The target is small ribosomal subunit protein bS6.

Target sequence: MALRNYEVTYILDPTLGDDAVEGLKEKFSQNVSSAGGEIQDIKSWGKRRLAYELNGRLEGIYVTMRFDSDTGTAAELRRIMGLSDEVMRSMFVRTN

Starting nanobody, numbered sequentially: EVQLVESGGGLVQAGGSLRLSCVASGISIEAVPIAWYRQPPGNERDWVATILFAYIRRADSVKGRFTVSRDNAKNTLYLQMNSLEPEDTATYYCWDFLPDIWGQGTLVTVSS

This is the structural model for those sequences.
């Protein structure tokens, strides 16, 4: 098992309340930690205007999570985010 | 549709400098993460740097030598590479995560 450094930026539906946003952040971090990964940082950027429309929205709530995991854990998190109606877009970067 | 076009590569002596450009269309470089990657000959693509809003991250191997900047009016991301070493030889790519588009890349060759 080789750990890689990952960073995911995800954009949430702007109509979500603060509690829902925090719940999603916890859910996604737990998907990593429960699979043996390690959360390094979670940065909330807040609600931002978008340069183009996503899912009928002109705003989105941006969150960036840095984590270490094997490639399987990162792939599973990508899949889970893709199935989440609240996630309008996600971007995964392997930083090492 | 999103398009990213890299340019500015070339042959340079060790210790030299190059500035790479990534021109984006169909997406604002300010609104989404855009990254520089490089692929050394015979190796996998390695992350070089990411920029999102004012947030800039660079790989430890290039920290202090490479600088990232952007010109929002031209929708262009720049990579200023200084103090180049032969190990920096690679094809350099600009990347946007969705729809997971890479340009054709720009080759940088650093000779000793």

All structures and outcomes here are computed predictions, and none has been tested experimentally.

The starting nanobody is the first reference. Its V32 grazes target Y62, P33 rests against target M91, and T50 makes no steady contact. How would V32S, P33T and T50P together rate for predicted binding?

Very harmful, most likely. No reliable binding pose emerges, so contacts cannot explain the loss, though a proline at position 50 might distort the nanobody's backbone.

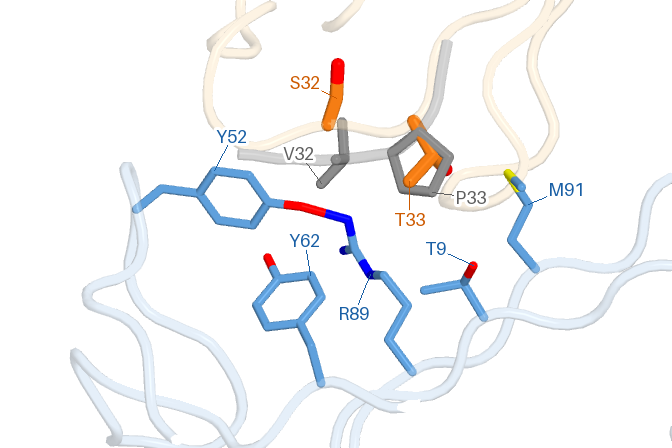
P33T and V32S are overlaid on the reference pose, with old side chains gray, new ones orange, and target T9, Y62 and M91 blue. Each close-up shows one of several predicted models, with close polar atoms joined by dashes; the text goes by what most predictions agree on, which may be fewer bonds.

Binder I27 brushes target Y52, while R57 forms a salt bridge with target E7 near the positive R66. Is a candidate with I27L, T50N and R57D predicted to bind more strongly?

No, it appears to bind more weakly. Binder L27 and N50 make little or no contact, and D57 places a negative charge beside target E7, probably turning attraction into repulsion.

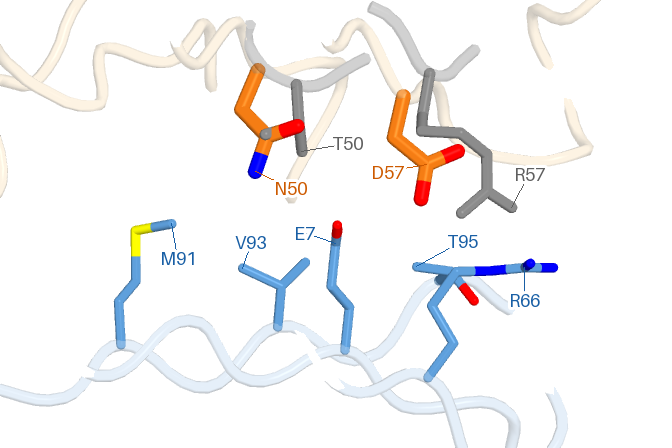
R57D and T50N are shown with target E7, R66, M91 and V93.

Binder S28 skims target A51, R57 pairs with target E7, and F97 lies against target R89, S90 and M91. Do S28D, R57M and F97G favour predicted binding or disfavour it?

Neither, it seems, and the reference stays. Binder M57 still touches target E7, but G97 gives up most of the ring's packing. Binder D28 may compensate through a salt bridge to target R49 and a backbone hydrogen bond to A51.

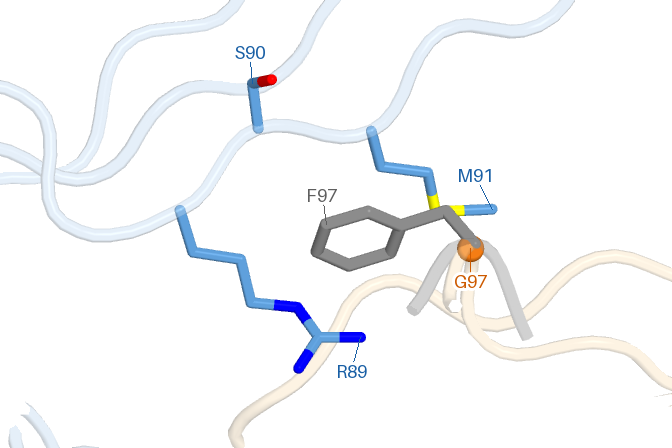
F97G is shown with target R89, S90 and M91.

Binder A31 hydrogen-bonds through its backbone to target Y62, P33 meets target M91, and L52 sits against target W45 and Y62. With A31N, P33S and L52S, is predicted binding stronger or weaker?

Weaker. The candidate cannot be placed reliably, so lost nonpolar packing is only a possible explanation.

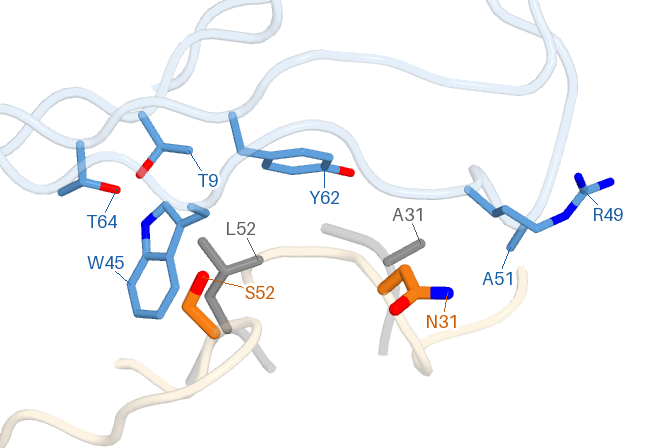
A31N and L52S are overlaid on the reference pose near target W45, A51 and Y62.

Binder A31 bonds to target Y62, V32 grazes the same ring, and P99 has no steady partner. Might A31L, V32L and P99G be expected to make binding poorer?

No; this candidate should bind far better, and it becomes the reference. Binder L31 packs against target R49 and A51, while L32 and G99 make only light contacts. Binder V2 and D96 now pack against target Y52, with D96 adding a hydrogen bond, although W95 and F97 lose some packing. Larger CDR1 side chains and a more flexible CDR3 may together improve the fit around this target loop.

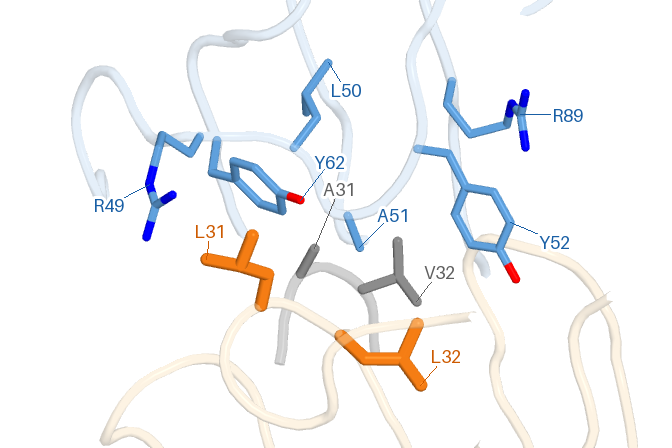
A31L and V32L are shown with target R49, A51, Y52 and Y62.

Binder P33 now only skims target Y62 and M91, F97 rests on target M91, and G99 brushes target Y52. Do P33L, F97L and G99E improve predicted binding?

No, they make it worse. Both leucines pack against target M91, and E99 against target Y52, but binder Y55 loses its hydrogen bond to target E7. These contacts do not clearly explain the decline.

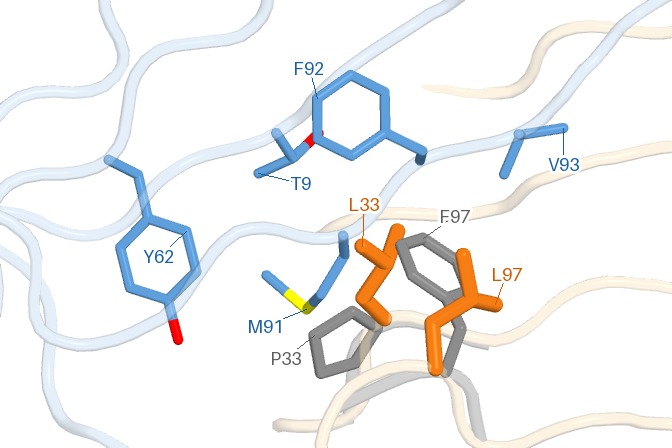
F97L and P33L are shown with target T9, M91 and V93.

Binder I27 lies against target A51 and Y52, R57 contacts target E7 and R66, and D96 bonds to and packs against target Y52. How would I27T, R57G and D96N rate for predicted binding?

Harmful, most likely. Binder T27 retains only target A51, G57 has no steady contact, and N96 keeps the hydrogen bond without the packing. A looser hold on target Y52 and E7 is a plausible cause.

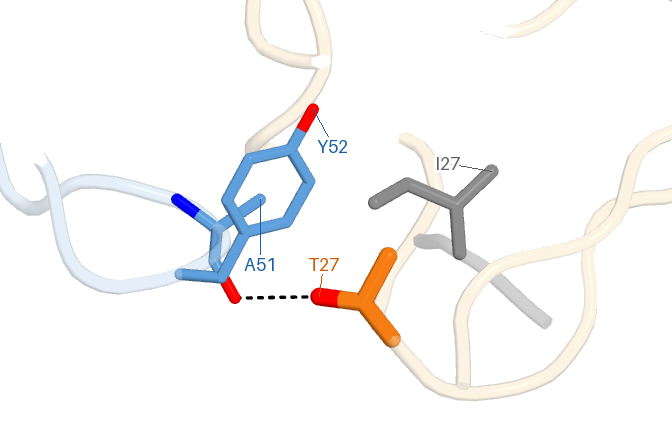
I27T is shown with target A51 and Y52.

Binder F53 nestles against target W45, R48 and Y62, while D96 engages target Y52 and F97 meets target M91. Is a candidate with F53I, D96G and F97L predicted to bind more strongly?

No, it appears to bind far more weakly. Binder L97 keeps its partner, but I53 misses target Y62, and neither G96 nor V2 packs against target Y52. New backbone hydrogen bonds to that tyrosine from binder L98 and G99 apparently cannot compensate.

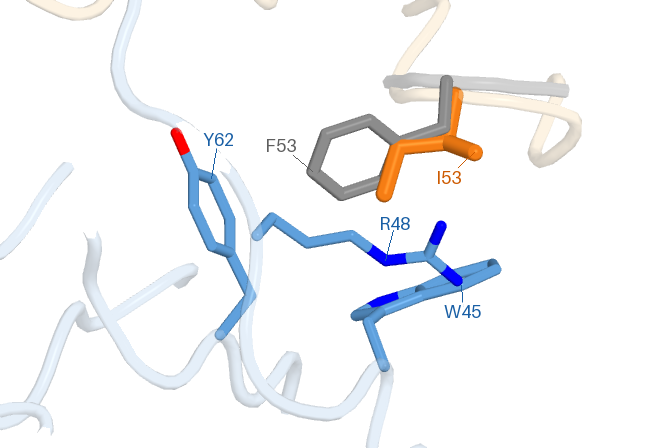
F53I is shown with target W45, R48 and Y62.

Binder L32 grazes target A51 and Y52, and D96 bonds to that tyrosine. Binder Y55 and R57 both engage target E7, with Y55 also against target K43 and W45. Do L32Y, Y55D, R57L and D96Y favour predicted binding or disfavour it?

They strongly disfavour it. There is no trustworthy pose to interpret, though adding an acid and removing a positive charge near target E7 could be costly.

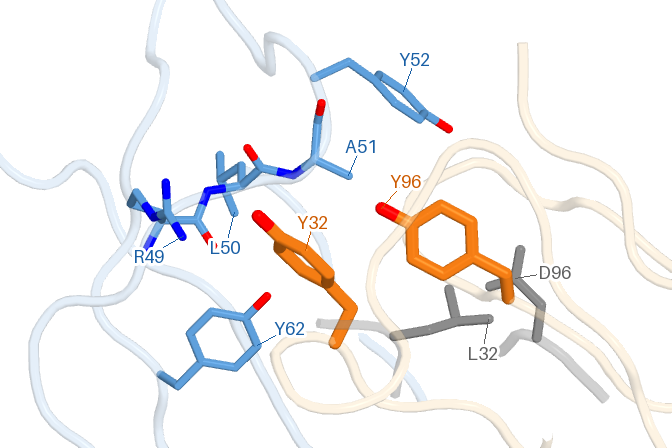
L32Y and D96Y are shown with target A51, Y52 and Y62.

Binder L98 packs against target Y52, R89 and M91, with a backbone hydrogen bond to R89. Its neighbours D96 and F97 touch target Y52 and M91, respectively. With D96Y, F97L and L98I, is predicted binding stronger or weaker?

Much weaker. Binder Y96 and L97 keep their packing partners, but the hydrogen bond to target Y52 disappears, and I98 shifts its packing to target I11 and L54. Either change could contribute.

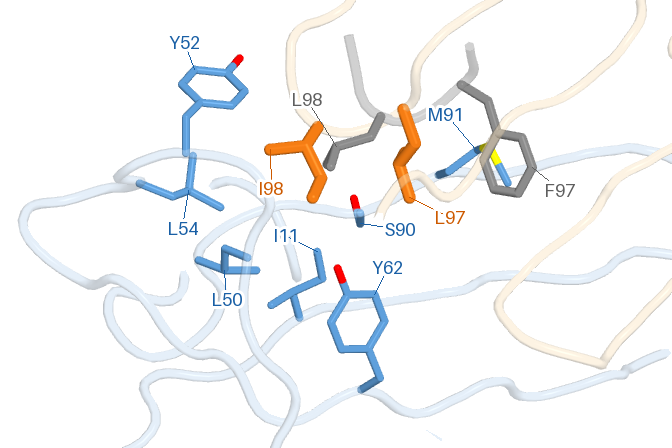
L98I and F97L are shown with target I11, Y52, L54 and M91.

Binder P33 lightly touches target Y62 and M91, W95 skims target F92 and V93, and F97 rests on target M91. Might P33V, W95L and F97W be expected to make binding poorer?

No; binding should be similar, and the reference is unchanged. Binder W97 spreads across target T9, I11, R89, S90 and M91. That gain may be offset as L95 loses contact and L98 leaves target M91.

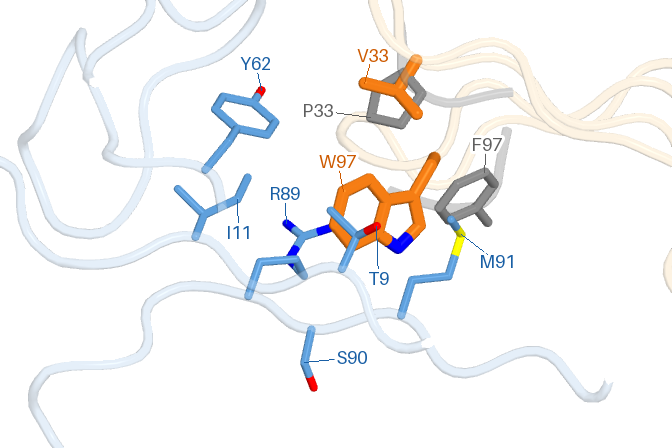
F97W and P33V are shown with target T9, I11, Y62 and M91.

Binder L31 lies against target R49 and A51, F53 against target W45, R48 and Y62, and L98 against target Y52, R89 and M91. Do L31I, F53N and L98F improve predicted binding?

No, they make it far worse. Binder I31 keeps only target A51, and N53 merely brushes target R48. Binder F98 reaches target I11, L50 and L54, while V2 and D96 stop packing against target Y52. Losing the ring at 53 and disturbing the loop contacts probably both matter.

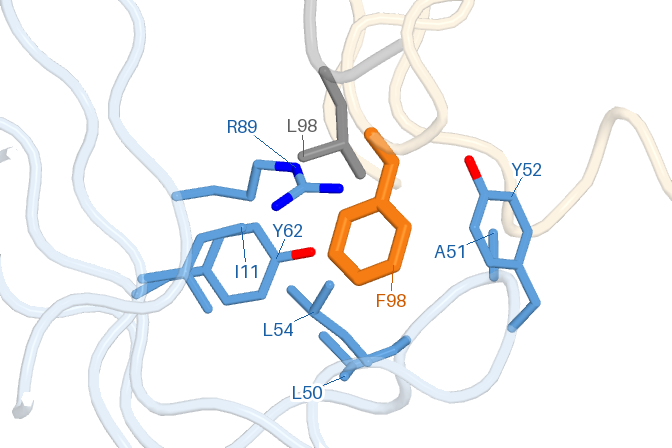
L98F is shown with target I11, L50, Y52 and L54.

Binder P33 sits loosely by target Y62 and M91, A54 has no steady contact, and F97 meets target M91. How would P33Y, A54D and F97I rate for predicted binding?

Beneficial, most likely, and this candidate becomes the reference. Binder Y33 hydrogen-bonds to target E7 and T9 and packs against T9 and M91, although binder Y55 loses its bond to E7. Binder I97 retains target M91, and D54 grazes target W45. Tyrosine seems to suit this partly polar, partly greasy surface, but its contribution is not isolated.

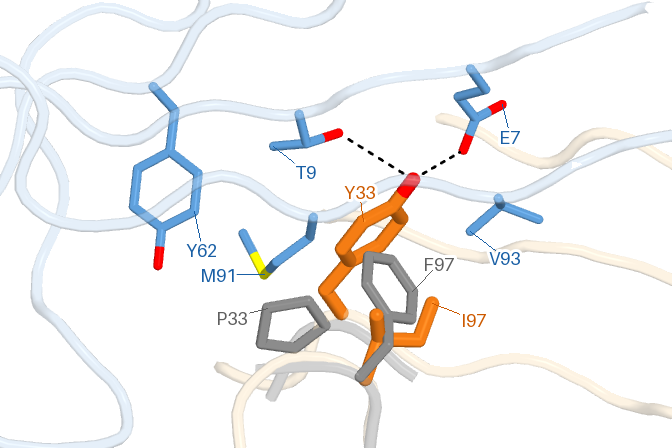
P33Y and F97I are shown with target E7, T9 and M91.

Binder R57 pairs with target E7 but also presses against the like-charged target R66. Binder I34, R58 and D100 have no steady target contacts. Is a candidate with I34L, R57N, R58Y and D100K predicted to bind more strongly?

Yes, it appears to, and it becomes the reference. Binder N57, T50 and Y55 all hydrogen-bond to target E7, while the other three mutated residues stay off the interface. A neutral amide may satisfy E7 without repelling R66, though the other mutations could help indirectly.

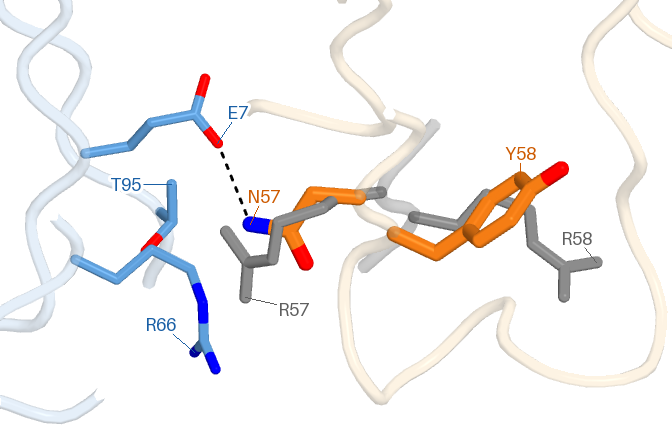
R57N and R58Y are shown with target E7, R66 and T95.

Binder L31 touches target A51, Y33 bonds to target E7 and T9, and D96 bonds to target Y52. Do L31M, Y33R and D96E favour predicted binding or disfavour it?

They strongly disfavour it. Binder M31 adds contact with target R49, but R33 only packs against target Y62, and E96 touches target Y52 without bonding. Binder T50 also loses target E7. The missing hydrogen bonds are a likely cause.

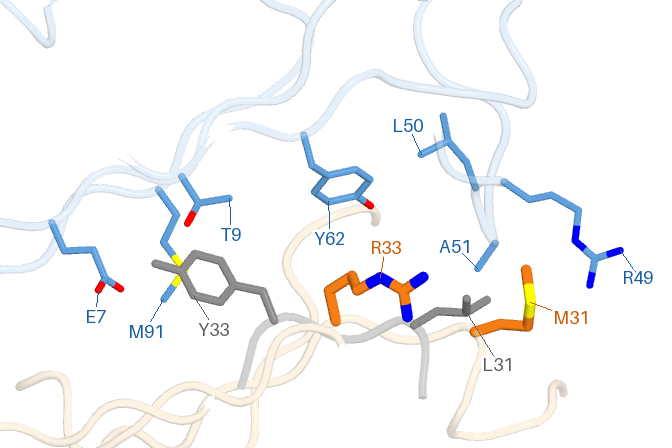
Y33R and L31M are shown with target E7, T9, R49 and Y62.

Binder L32 skims target A51 and Y52, and L52 rests on target T9 and Y62. Binder Y55 and D96 hydrogen-bond to target E7 and Y52, respectively. With L32Y, L52M, Y55F and D96P, is predicted binding stronger or weaker?

Much weaker. No dependable pose shows why, although phenylalanine and proline lack the side-chain groups that form those bonds.

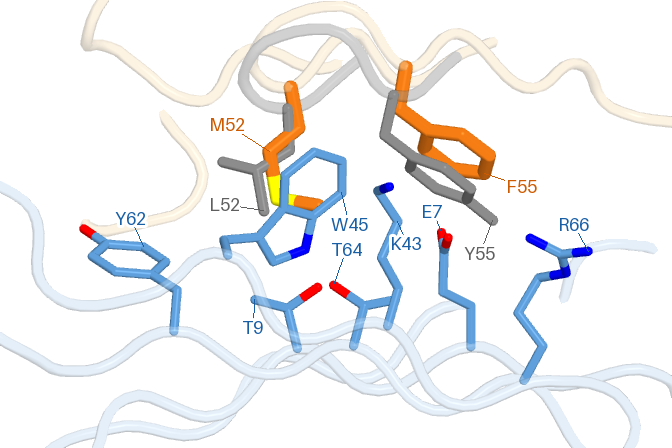
Y55F and L52M are shown with target E7, T9, W45 and Y62.

Binder Y33 bonds to target E7 and T9, while L52 and F53 together cover target T9, W45, R48 and Y62. Might Y33W, L52N and F53L be expected to make binding poorer?

Yes, far poorer binding is expected. Binder W33 packs broadly but makes neither hydrogen bond, N52 only grazes target Y62, and L53 keeps just target R48. Extra bulk at 33 apparently cannot replace the lost bonds and aromatic packing.

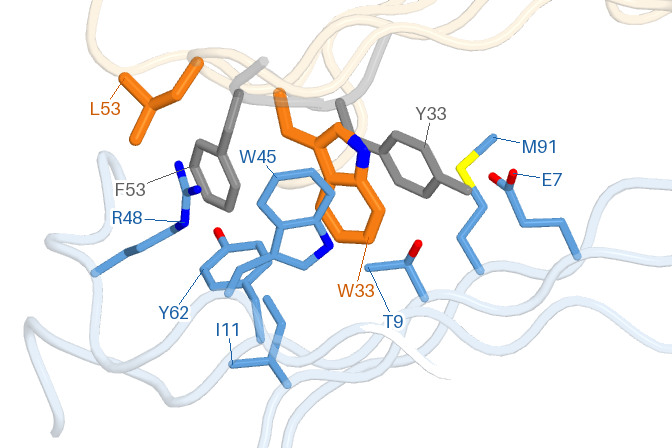
Y33W and F53L are shown with target E7, T9, W45, R48 and Y62.

Binder I27 packs against target A51 and Y52, L52 against target T9 and Y62, and F53 against target W45, R48 and Y62. Do I27V, L52Y and F53W improve predicted binding?

No, they make it far worse. The binder's new tyrosine hydrogen-bonds to target T9, W45 and T64, and W53 keeps its predecessor's partners. However, V27 nearly loses contact, and binder Y33 and T50 lose their bonds to target E7. The larger rings may displace these neighbours.

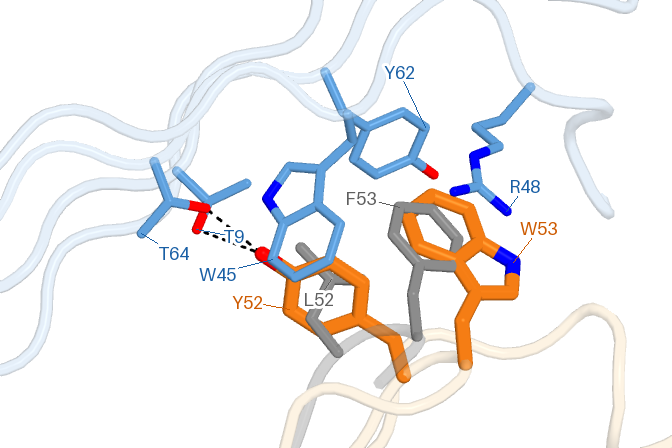
L52Y and F53W are shown with target T9, W45, R48, Y62 and T64.

The best design overall carries A31L, V32L, P33Y, I34L, A54D, R57N, R58Y, F97I, P99G and D100K. Its interface is confidently modelled, and it is predicted to bind far better than the starting nanobody.

Final sequence: EVQLVESGGGLVQAGGSLRLSCVASGISIELLYLAWYRQPPGNERDWVATILFDYINYADSVKGRFTVSRDNAKNTLYLQMNSLEPEDTATYYCWDILGKIWGQGTLVTVSS

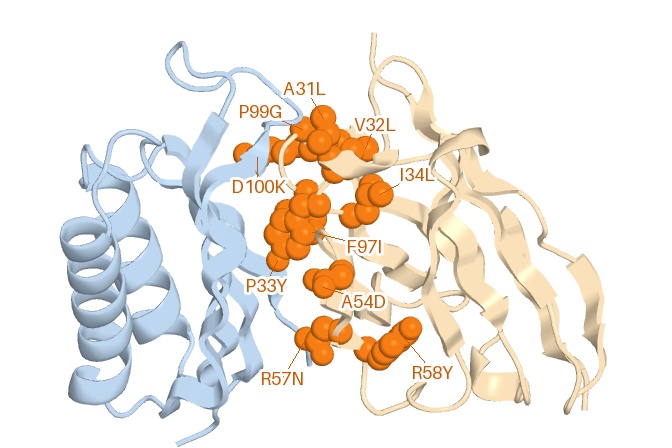
The whole complex shows the target in pale blue and the binder in pale orange, with side chains that differ from the start as orange spheres.

Because the mutations come in groups, preferences at single positions are inferences. On the target's strands, the predictions favour neutral hydrogen-bond donors around E7, supplied by binder Y33, T50, Y55 and N57, with Y33 also reaching target T9. Nonpolar packing surrounds them: binder L52 and F53 cover the patch around target W45 and Y62, while binder I97 and framework W47 cover target M91, V93 and T95. Position 97 appears fairly tolerant, although every candidate with leucine there fares worse.

At the target loop bearing A51 and Y52, the predictions favour aliphatic side chains at binder positions 2, 27, 31 and 98, plus an aspartate at 96 to hydrogen-bond with the tyrosine. They argue against acids at binder 55 or 57, near target E7, and against extra bulk that comes at the cost of the E7 hydrogen bonds. They also favour keeping binder L52, F53, D96 and L98, since every candidate replacing one of these is predicted to bind more weakly.